# Side-chain substitutions in an antibody against a protein-serine/threonine phosphatase

The target, a bilaterian protein-serine/threonine phosphatase or one domain of it: MALFRDMVSITEHLYLSSGAAACNKPKLNSRGITCIINATTNLPDPNIPGVEHVRVPVNDVPHSQLSAHFDGVCDKIESVQNQGGRTLVHCVGGISRSSALCLAYLMKHKKMTLEEAHTHVKARRPFIRPNIGFWRQLIEYEKTLYKKNSVTIIESNIGPILSVYEKETQGMMW

The starting antibody Fv: VH: QVQLVQSGAEVKKPGASVKVSCKASGYTLTVFAIHWVRQAPGQGLEWMGYINFSKGTTKYNEKFRGKATMTSDTSASTAYMELSSLRSDDTAVYYCARIEPLLRFTFYWGQGTTVTVSS VL: DIVMTQSPSTLSASVGDRVTITCKASQDIREILAWYQQKPGKAPKLLISDASYLQSGVPSRFSGSGSGTEFTLTISSLQPDDFATYFCQQFRRFPWTFGQGTKLEIK

Computed backbone of the complex, before any changes:
């Protein structure tokens, strides 16, 4: 399997990847990337001509306040699109921090529910899995945007789970 | 960081009882249930059952029904397991454990409590 | 009850070797399986949950794969710290059951 094919299109103007794939300058150029959103505290922002860097300095832990960045990141992605550019959002693995930011964007600017946004991103990058703190922040963000929640925490035989994971844990609720 | 801290080692005579405690502490989302697992000397691991804090209910492995009694103190985030009518073959290390499905099924284990039953 | 069967029971290997331990479930458990390392006098240490999800702080030379009834734990280049006993555990259904263990020894 080619590791560097993990730069996936979320929308026509939004890409999601690992930090390793975000260093692939030929791929960035071929995708027309003009903005990189780096959702790490520890990965560099290399100087690439014609590419703007935005750092979201949070760790992948449940108590990190990623939601403090939701509006700013979402509006930046939309602004880049309106200027004819494309945005790449990454963290270390492209699993938790960056996927959560993509979910927030789809809710705010593509008018998706959190469940719809998760289905959309998961179909394109099946191994995304925001940590539970980021899930709680996304659930609250949806409530702020739409006064409702499409994702809940439900009981199972081994403890609470997120409703979006119910099918993959079927059988544990007996 | 989540920790499960168990009470210290116990030496008991046959016919006695012992009550082992398991306290959950540190950063955690919720305490749902505590599972108990035993390991006899030189043997593998055996699941004994669990106690559910929110409902106060228990589920026992049938092998330990009548031997083990699981209780909890929800306000202290502490589970207890009492072993009654101790026999020499109850000598084992007893672990408590919990699973966090919201942390992608991470398991947390206590350090173990050695119970030695000898005459 | 779901029976978990590990093979081999004992494995002799040298530092630098690639080793593979297998675990078979008597029923379909999907990916609802964990791998543990245990050293004498210590609690089991979780290496992998959800069949392939490597735990934080576990070296990347450890990997897990499989689904359904057959699972593998692989150590790509054995290190001195890796000599221990390894267990698989299913948590799909109660009672939770463990494999009998695989003792990994220095050759």
């Amino acid at each position: 399997m080619a590791l560097f094919r993990d730069m996936v299109s979320i929308t026509e103007h939004l890409y999601l990847s690992s930090g390793a794939a975000a260093c692939n300058k030929p791929k960035l150029n071929s995708r027309g990337i003009t903005c990189i959103i780096n959702a790490t505290t520890n990965l560099p922002d290399p100087n690439i001509p014609g590419v703007e860097h935005v750092r979201v300095p949070v760790n992948d832990v449940p108590h990190s306040q990623l939601s403090a960045h939701f509006d700013g990141v979402c509006d930046k992605i939309e602004s880049v699109q309106n200027q004819g550019g494309r945005t790449l959002v990454h963290c270390v693995g492209g699993i938790s921090r960056s996927s959560a930011l993509c979910l927030a964007y789809l809710m705010k600017h593509k008018k998706m529910t959190l469940e719809e946004a998760h289905t959309h991103v998961k179909a394109r990058r099946p191994f995304i899995r925001p940590n539970i703190g980021f899930w709680r922040q996304l659930i609250e963000y949806e409530k702020t945007l739409y006064k409702k929640n499409s994702v809940t925490i439900i009981e199972s035989n081994i403890g609470p789970i997120l409703s979006v994971y119910e099918k993959e844990t079927q059988g544990m609720m007996w | 960081q989540v920790q499960l801290v168990q009470s210290g080692a116990e030496v008991k005579k046959p016919g006695a009882s012992v009550k082992v405690s398991c306290k959950a502490s540190g950063y955690t989302l919720t305490v749902f249930a505590i599972h108990w697992v035993r390991q006899a000397p030189g043997q593998g691991l055996e699941w004994m059952g669990y106690i559910n804090f929110s409902k106060g209910t228990t589920k026992y492995n049938e092998k330990f029904r009548g031997k083990a009694t699981m209780t909890s103190d929800t306000s202290a985030s502490t589970a207890y397991m009492e072993l009654s009518s101790l026999r020499s073959d109850d000598t084992a290390v007893y672990y408590c454990a919990r699973i966090e499905p919201l942390l992608r099924f991470t398991f947390y284990w206590g350090q173990g409590t050695t119970v030695t039953v000898s005459s | 009850d779901i029976v978990m069967t590990q093979s081999p029971s004992t494995l002799s290997a040298s530092v630098g070797d690639r080793v593979t331990i297998t675990c078979k479930a008597s029923q379909d458990i999907r990916e609802i399986l964990a791998w543990y390392q245990q050293k004498p006098g210590k609690a089991p240490k979780l290496l992998i949950s959800d069949a392939s999800y490597l735990q934080s702080g576990v070296p990347s030379r450890f990997s897990g794969s499989g689904s359904g009834t057959e699972f593998t734990l692989t150590i790509s280049s054995l290190q001195p710290d890796d000599f221990a006993t390894y267990f698989c555990q299913q948590f799909r259904r109660f009672p939770w059951t463990f494999g009998q263990g695989t003792k990994l020894e220095i050759k």

The target site combines loops (including Phe4, Asp60, Ile95, Phe127 through Asn131, Ile158, Met173 and Trp174), a strand (Pro160 through Leu162) and helical residues (including Ile132, Glu168 and Met172). Numbering is sequential along each chain, and antibody residues are marked heavy-chain or light-chain. All structures and binding outcomes here are computed, not measured. The starting design has no reliably predicted binding mode.

1. Heavy-chain Ile99 to Ser leaves predicted binding potency about the same. This CDR-H3 side chain becomes small and polar, but neither version docks convincingly, so there are no contacts to interpret. The starting design stays.

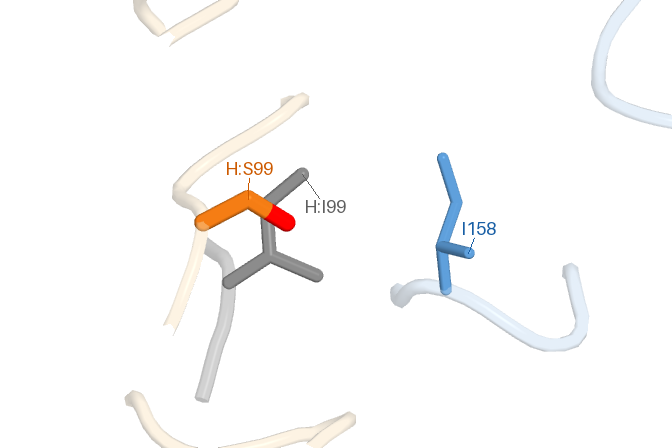
Heavy-chain Ile99 to Ser near target Ile158, with the old side chain gray, the new one orange and the target blue. Throughout, dashed lines are the polar contacts of just the one model drawn; the text follows the consensus of the predictions, so the two can differ.

2. Compared with the starting design, the binder carrying heavy-chain Phe105 to Ile and light-chain Arg30 to Asn loses predicted affinity. CDR-H3 gives up an aromatic ring and CDR-L1 a positive charge, but without a dependable structure the cause is unclear. Neither is kept.

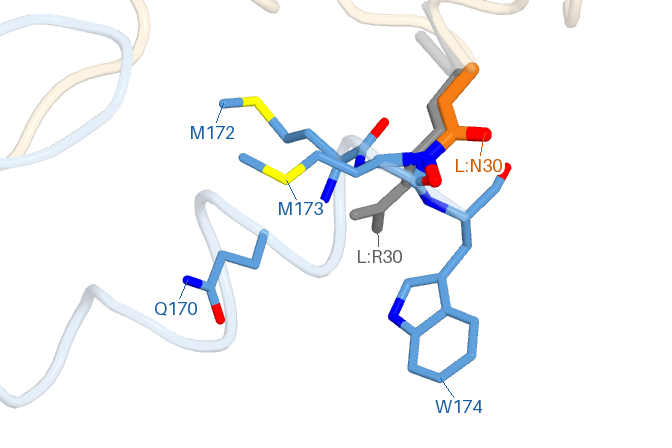
Light-chain Arg30 to Asn near target Gln170, Met172 and Trp174, with the old binder overlaid on the new pose.

3. With heavy-chain Phe105 to Tyr, the predicted interaction is greatly reinforced. The antibody now takes a defined position, with the ring against target Ile158, Glu168 and Met172 and a hydrogen bond to that glutamate. The only addition is a hydroxyl, which probably anchors CDR-H3 to the carboxylate. This becomes the best design so far.

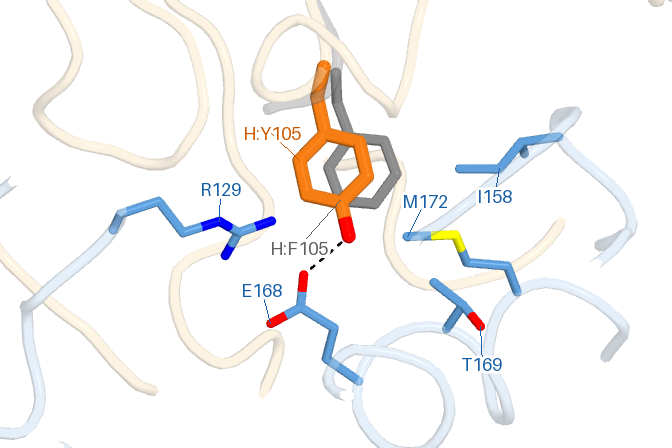
Heavy-chain Phe105 to Tyr among target Ile158, Glu168 and Met172.

4. Heavy-chain Leu102 to Phe and Arg104 to Gln render the binder far less potent in the prediction. The leucine lay against target Ile132, Pro160 and Ile161, and the arginine alongside target Arg129 despite their like charges. Afterwards no reliable placement remains. Extra bulk at the first position or shorter reach at the second could be responsible, and both are dropped.

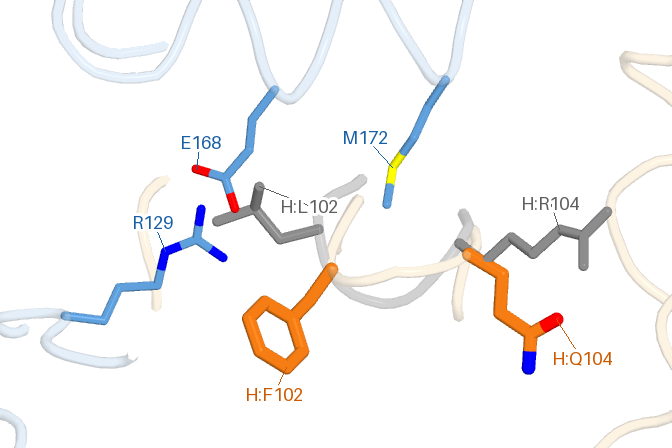
Heavy-chain Leu102 to Phe and Arg104 to Gln near target Arg129, Glu168 and Met172, with the old binder overlaid on the new pose.

5. Against the best design so far, light-chain Ser52 to Tyr and Phe94 to Gln bring a gain in predicted affinity. In CDR-L2, tyrosine reaches target Phe4 and Phe127, where serine had no lasting contact. In CDR-L3, glutamine retains target Met173 but releases Met172. Elsewhere, heavy-chain Arg104 gains a salt bridge to target Asp60 and a hydrogen bond to the target Arg129 backbone, while heavy-chain Tyr105 leaves target Ile158. The credit cannot be divided, and both substitutions carry forward.

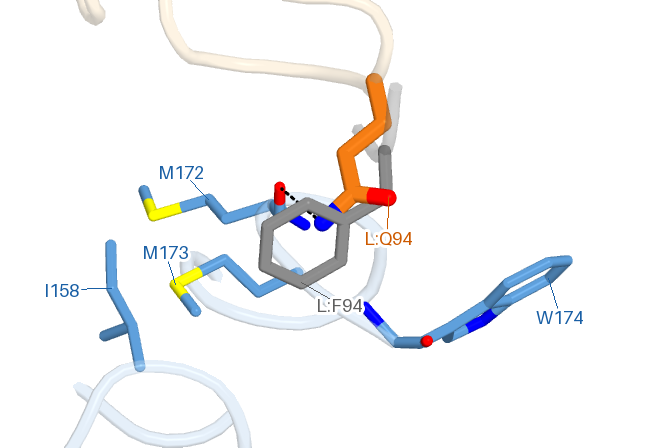
Light-chain Phe94 to Gln beside target Met172, Met173 and Trp174.

6. With heavy-chain Phe32 to Leu and Arg104 to Lys, the modelled interaction is severely undermined. The CDR-H1 ring covered target Asn157, Ile158 and Gly159, while the arginine linked target Asp60 and Arg129. The variant has no trustworthy pose, suggesting that preserving hydrophobicity and charge is insufficient when shapes change. Neither is retained.

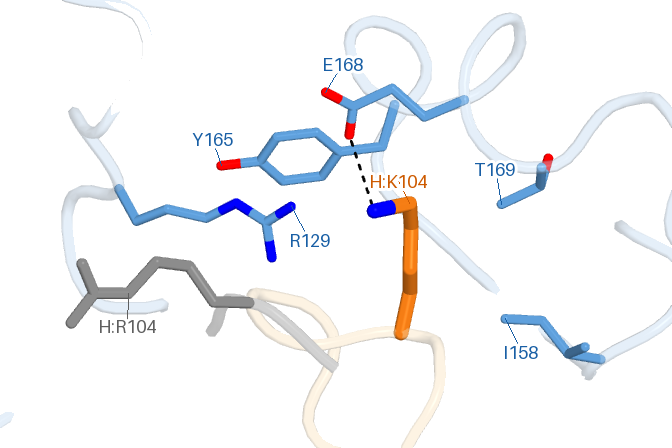
Heavy-chain Arg104 to Lys near target Arg129, Tyr165 and Glu168, with the old binder overlaid on the new pose.

7. Heavy-chain Tyr50 to Val and light-chain Asp50 to Tyr are predicted to make the binder more potent. In CDR-H2, the smaller valine exchanges target Met173 for Trp174, which also meets heavy-chain Ala33 and Asn52. In CDR-L2, the aspartate paired with target Arg129 but sat near the negative Glu168, to which tyrosine now hydrogen-bonds. Room for the tryptophan, relief of repulsion, or both may explain the gain. Both join the best design so far.

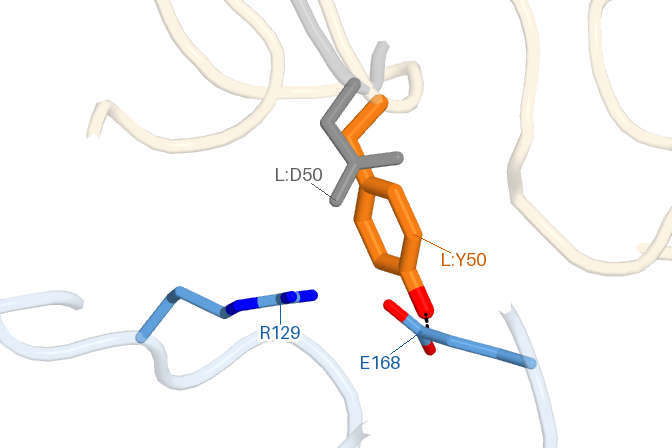
Light-chain Asp50 to Tyr with target Arg129 and Glu168.

8. The binder carrying heavy-chain Phe32 to Tyr and light-chain Tyr52 to Phe shows essentially no change in predicted affinity. The heavy-chain ring still covers target Ile158 through Pro160, apparently tolerating a hydroxyl. The light-chain ring loses target Phe4 and only grazes Phe127. Neither is adopted.

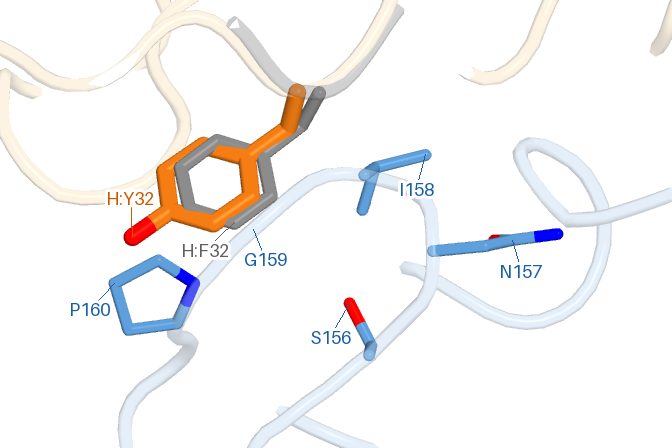
Heavy-chain Phe32 to Tyr along target Ser156 through Pro160.

9. Light-chain Arg30 to Tyr undermines the computed interaction. The arginine formed a salt bridge with target Glu168, whereas tyrosine merely rests against it. Packing seems a poor replacement for complementary charge here, and arginine stays.

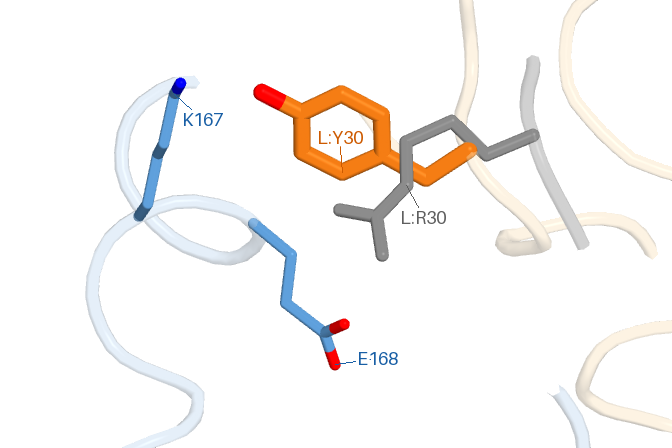
Light-chain Arg30 to Tyr beside target Lys167 and Glu168.

10. Heavy-chain Leu102 to Ile and Arg104 to Lys lower predicted potency. Isoleucine, branching nearer the backbone, keeps target Ile132 and Pro160 but misses Ile161 and Leu162. Lysine preserves the salt bridge to target Asp60 but not the hydrogen bond to the Arg129 backbone. Either loss could matter, and the pair is discarded.

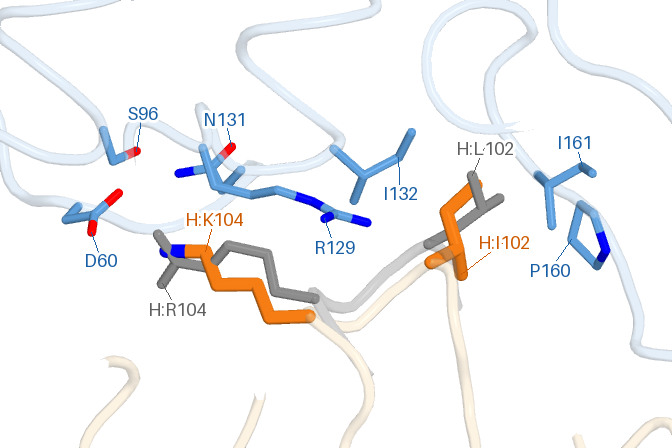
Heavy-chain Leu102 to Ile and Arg104 to Lys among target Asp60, Arg129, Ile132 and Pro160.

11. Compared with the best design so far, light-chain Tyr53 to Arg brings a large loss of predicted affinity. This CDR-L2 tyrosine lay against target Ile95 and Arg129 and hydrogen-bonded to the Phe127 backbone. Arginine only brushes target Arg129, whose positive charge may repel it. CDR-H3 contacts shift too, with heavy-chain Arg104 losing its bond to the target backbone. Tyrosine stays.

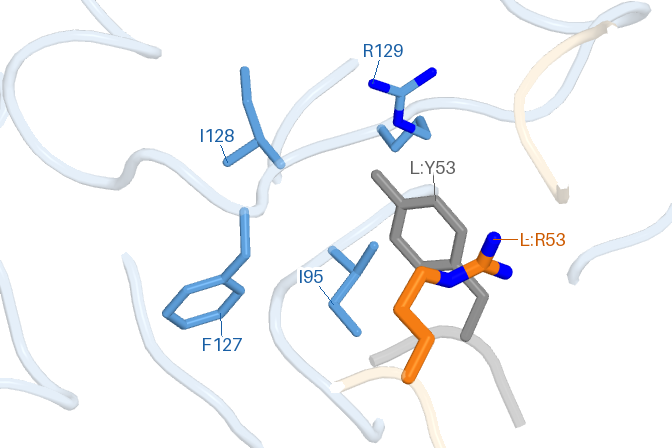
Light-chain Tyr53 to Arg near target Ile95, Phe127 and Arg129.

12. With heavy-chain Tyr105 to Leu and light-chain Tyr52 to Leu, the predicted interaction is greatly weakened. The heavy-chain tyrosine touched target Arg129, Thr169 and Met172 and hydrogen-bonded to Glu168; leucine retains only Met172. The light-chain leucine keeps target Phe127 but loses Phe4, and light-chain Arg30 loses its salt bridge. Design 3 makes the heavy-chain change a plausible cause, though it is not isolated here. Both are rejected.

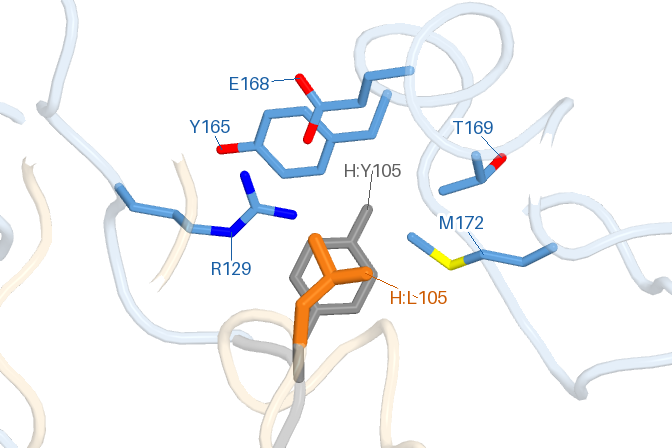
Heavy-chain Tyr105 to Leu among target Arg129, Glu168, Thr169 and Met172.

13. Heavy-chain Lys59 to Val and light-chain Gln94 to Leu leave predicted potency roughly unchanged. In CDR-H2, valine touches target Trp174 as lysine did. The glutamine's hydrogen bond to the target Met172 backbone gives way to leucine packing against target Met172 and Trp174, plus a bond between its backbone and that of target Gly171. The trade appears even, and neither is kept.

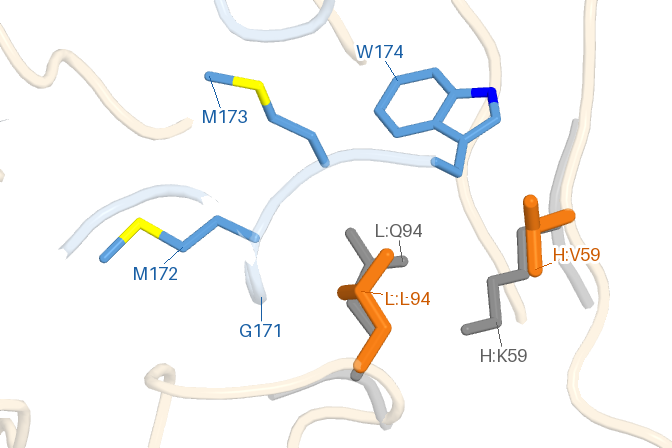
Heavy-chain Lys59 to Val and light-chain Gln94 to Leu beside target Gly171 through Trp174.

14. The binder carrying heavy-chain Arg104 to Leu and light-chain Tyr52 to Phe shows a steep loss of predicted affinity. Leucine still touches target Arg129 but cannot bond to its backbone or pair with Asp60, while phenylalanine keeps only target Phe127. The light-chain change was tolerated in design 8, so the missing arginine is the likelier cause. Both are dropped.

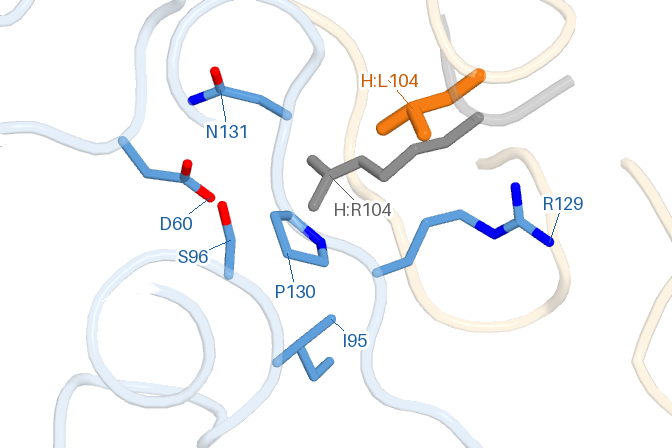
Heavy-chain Arg104 to Leu near target Asp60, Arg129 and Asn131.

15. With heavy-chain Leu102 to Ser and Leu103 to Ile, the modelled interaction is sharply undermined. Serine all but abandons the hydrophobic patch of target Ile132, Pro160, Ile161 and Leu162. The neighboring isoleucine engages target Arg129, Asn131, Ile132 and Tyr165, where leucine only skimmed Ile132, but this apparently cannot repay the vacated patch. Neither carries forward.

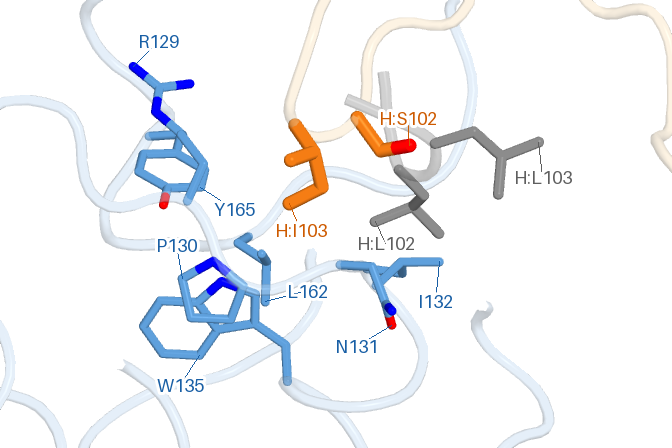
Heavy-chain Leu102 to Ser and Leu103 to Ile among target Arg129, Ile132, Leu162 and Tyr165.

16. Light-chain Gln94 to Leu alone renders the binder neither clearly more nor less potent in the prediction. As in design 13, the bond to the target Met172 backbone is exchanged for one to Gly171 and nonpolar contact with Met172 and Trp174. Either chemistry seems acceptable, and glutamine stays.

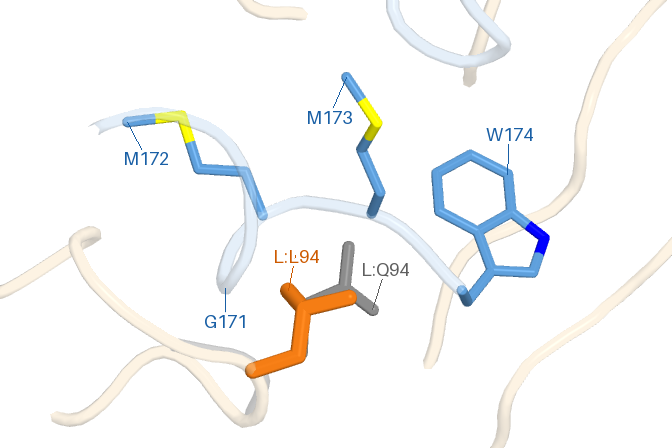
Light-chain Gln94 to Leu with target Gly171, Met172 and Trp174.

17. Against the best design so far, light-chain Tyr52 to Asp and Gln94 to Leu show little change in predicted affinity. Leucine repeats its exchange, while aspartate lets go of target Phe4 and Phe127. Heavy-chain Arg104 also loses its salt bridge to target Asp60, and light-chain Tyr50 gains a hydrogen bond to target Arg129. The contacts do not readily explain why the losses cost so little. Neither is adopted.

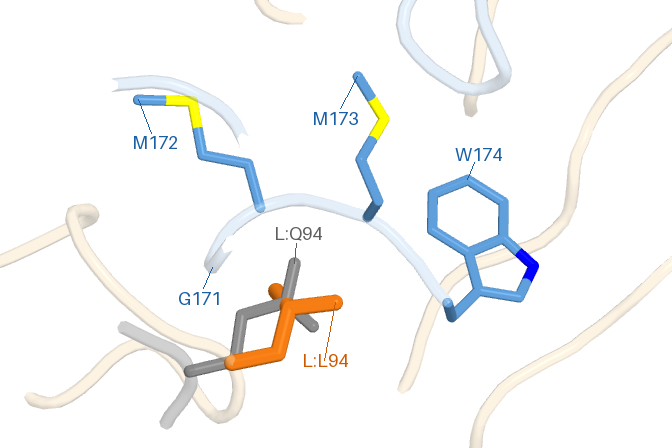
Light-chain Gln94 to Leu alongside target Gly171 through Trp174.

The best design overall is design 7, which has a confidently modelled interface and is predicted to bind far better than the start. It carries heavy-chain Tyr50 to Val and Phe105 to Tyr, with light-chain Asp50 to Tyr, Ser52 to Tyr and Phe94 to Gln.

Its sequence: VH: QVQLVQSGAEVKKPGASVKVSCKASGYTLTVFAIHWVRQAPGQGLEWMGVINFSKGTTKYNEKFRGKATMTSDTSASTAYMELSSLRSDDTAVYYCARIEPLLRYTFYWGQGTTVTVSS VL: DIVMTQSPSTLSASVGDRVTITCKASQDIREILAWYQQKPGKAPKLLISYAYYLQSGVPSRFSGSGSGTEFTLTISSLQPDDFATYFCQQFRRQPWTFGQGTKLEIK

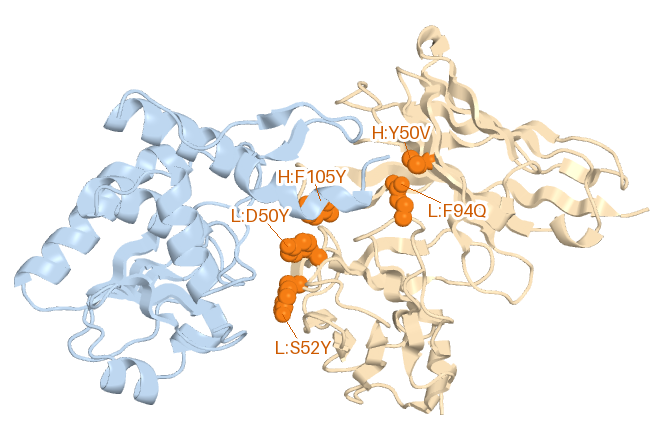
The final complex, with the target pale blue, the antibody pale orange and side chains that differ from the start as orange spheres.

Against this target, the predictions most directly favor heavy-chain Tyr105 and light-chain Arg30, offering target Glu168 a hydroxyl and a positive charge, and light-chain Tyr53, offering a ring and a hydrogen bond to the loop around target Phe127. Paired substitutions also support heavy-chain Leu102 on the hydrophobic patch and heavy-chain Arg104, whose bond to the target Arg129 backbone may matter more than its salt bridge. A small heavy-chain Val50 beside target Trp174 and a neutral light-chain Tyr50 beside target Glu168 are favored together.

Light-chain positions 52 and 94 appear more forgiving. The predictions disfavor arginine at light-chain 53, removing the charge at light-chain 30, and designs that replace heavy-chain Leu102, Arg104 or Tyr105, even with close chemical relatives.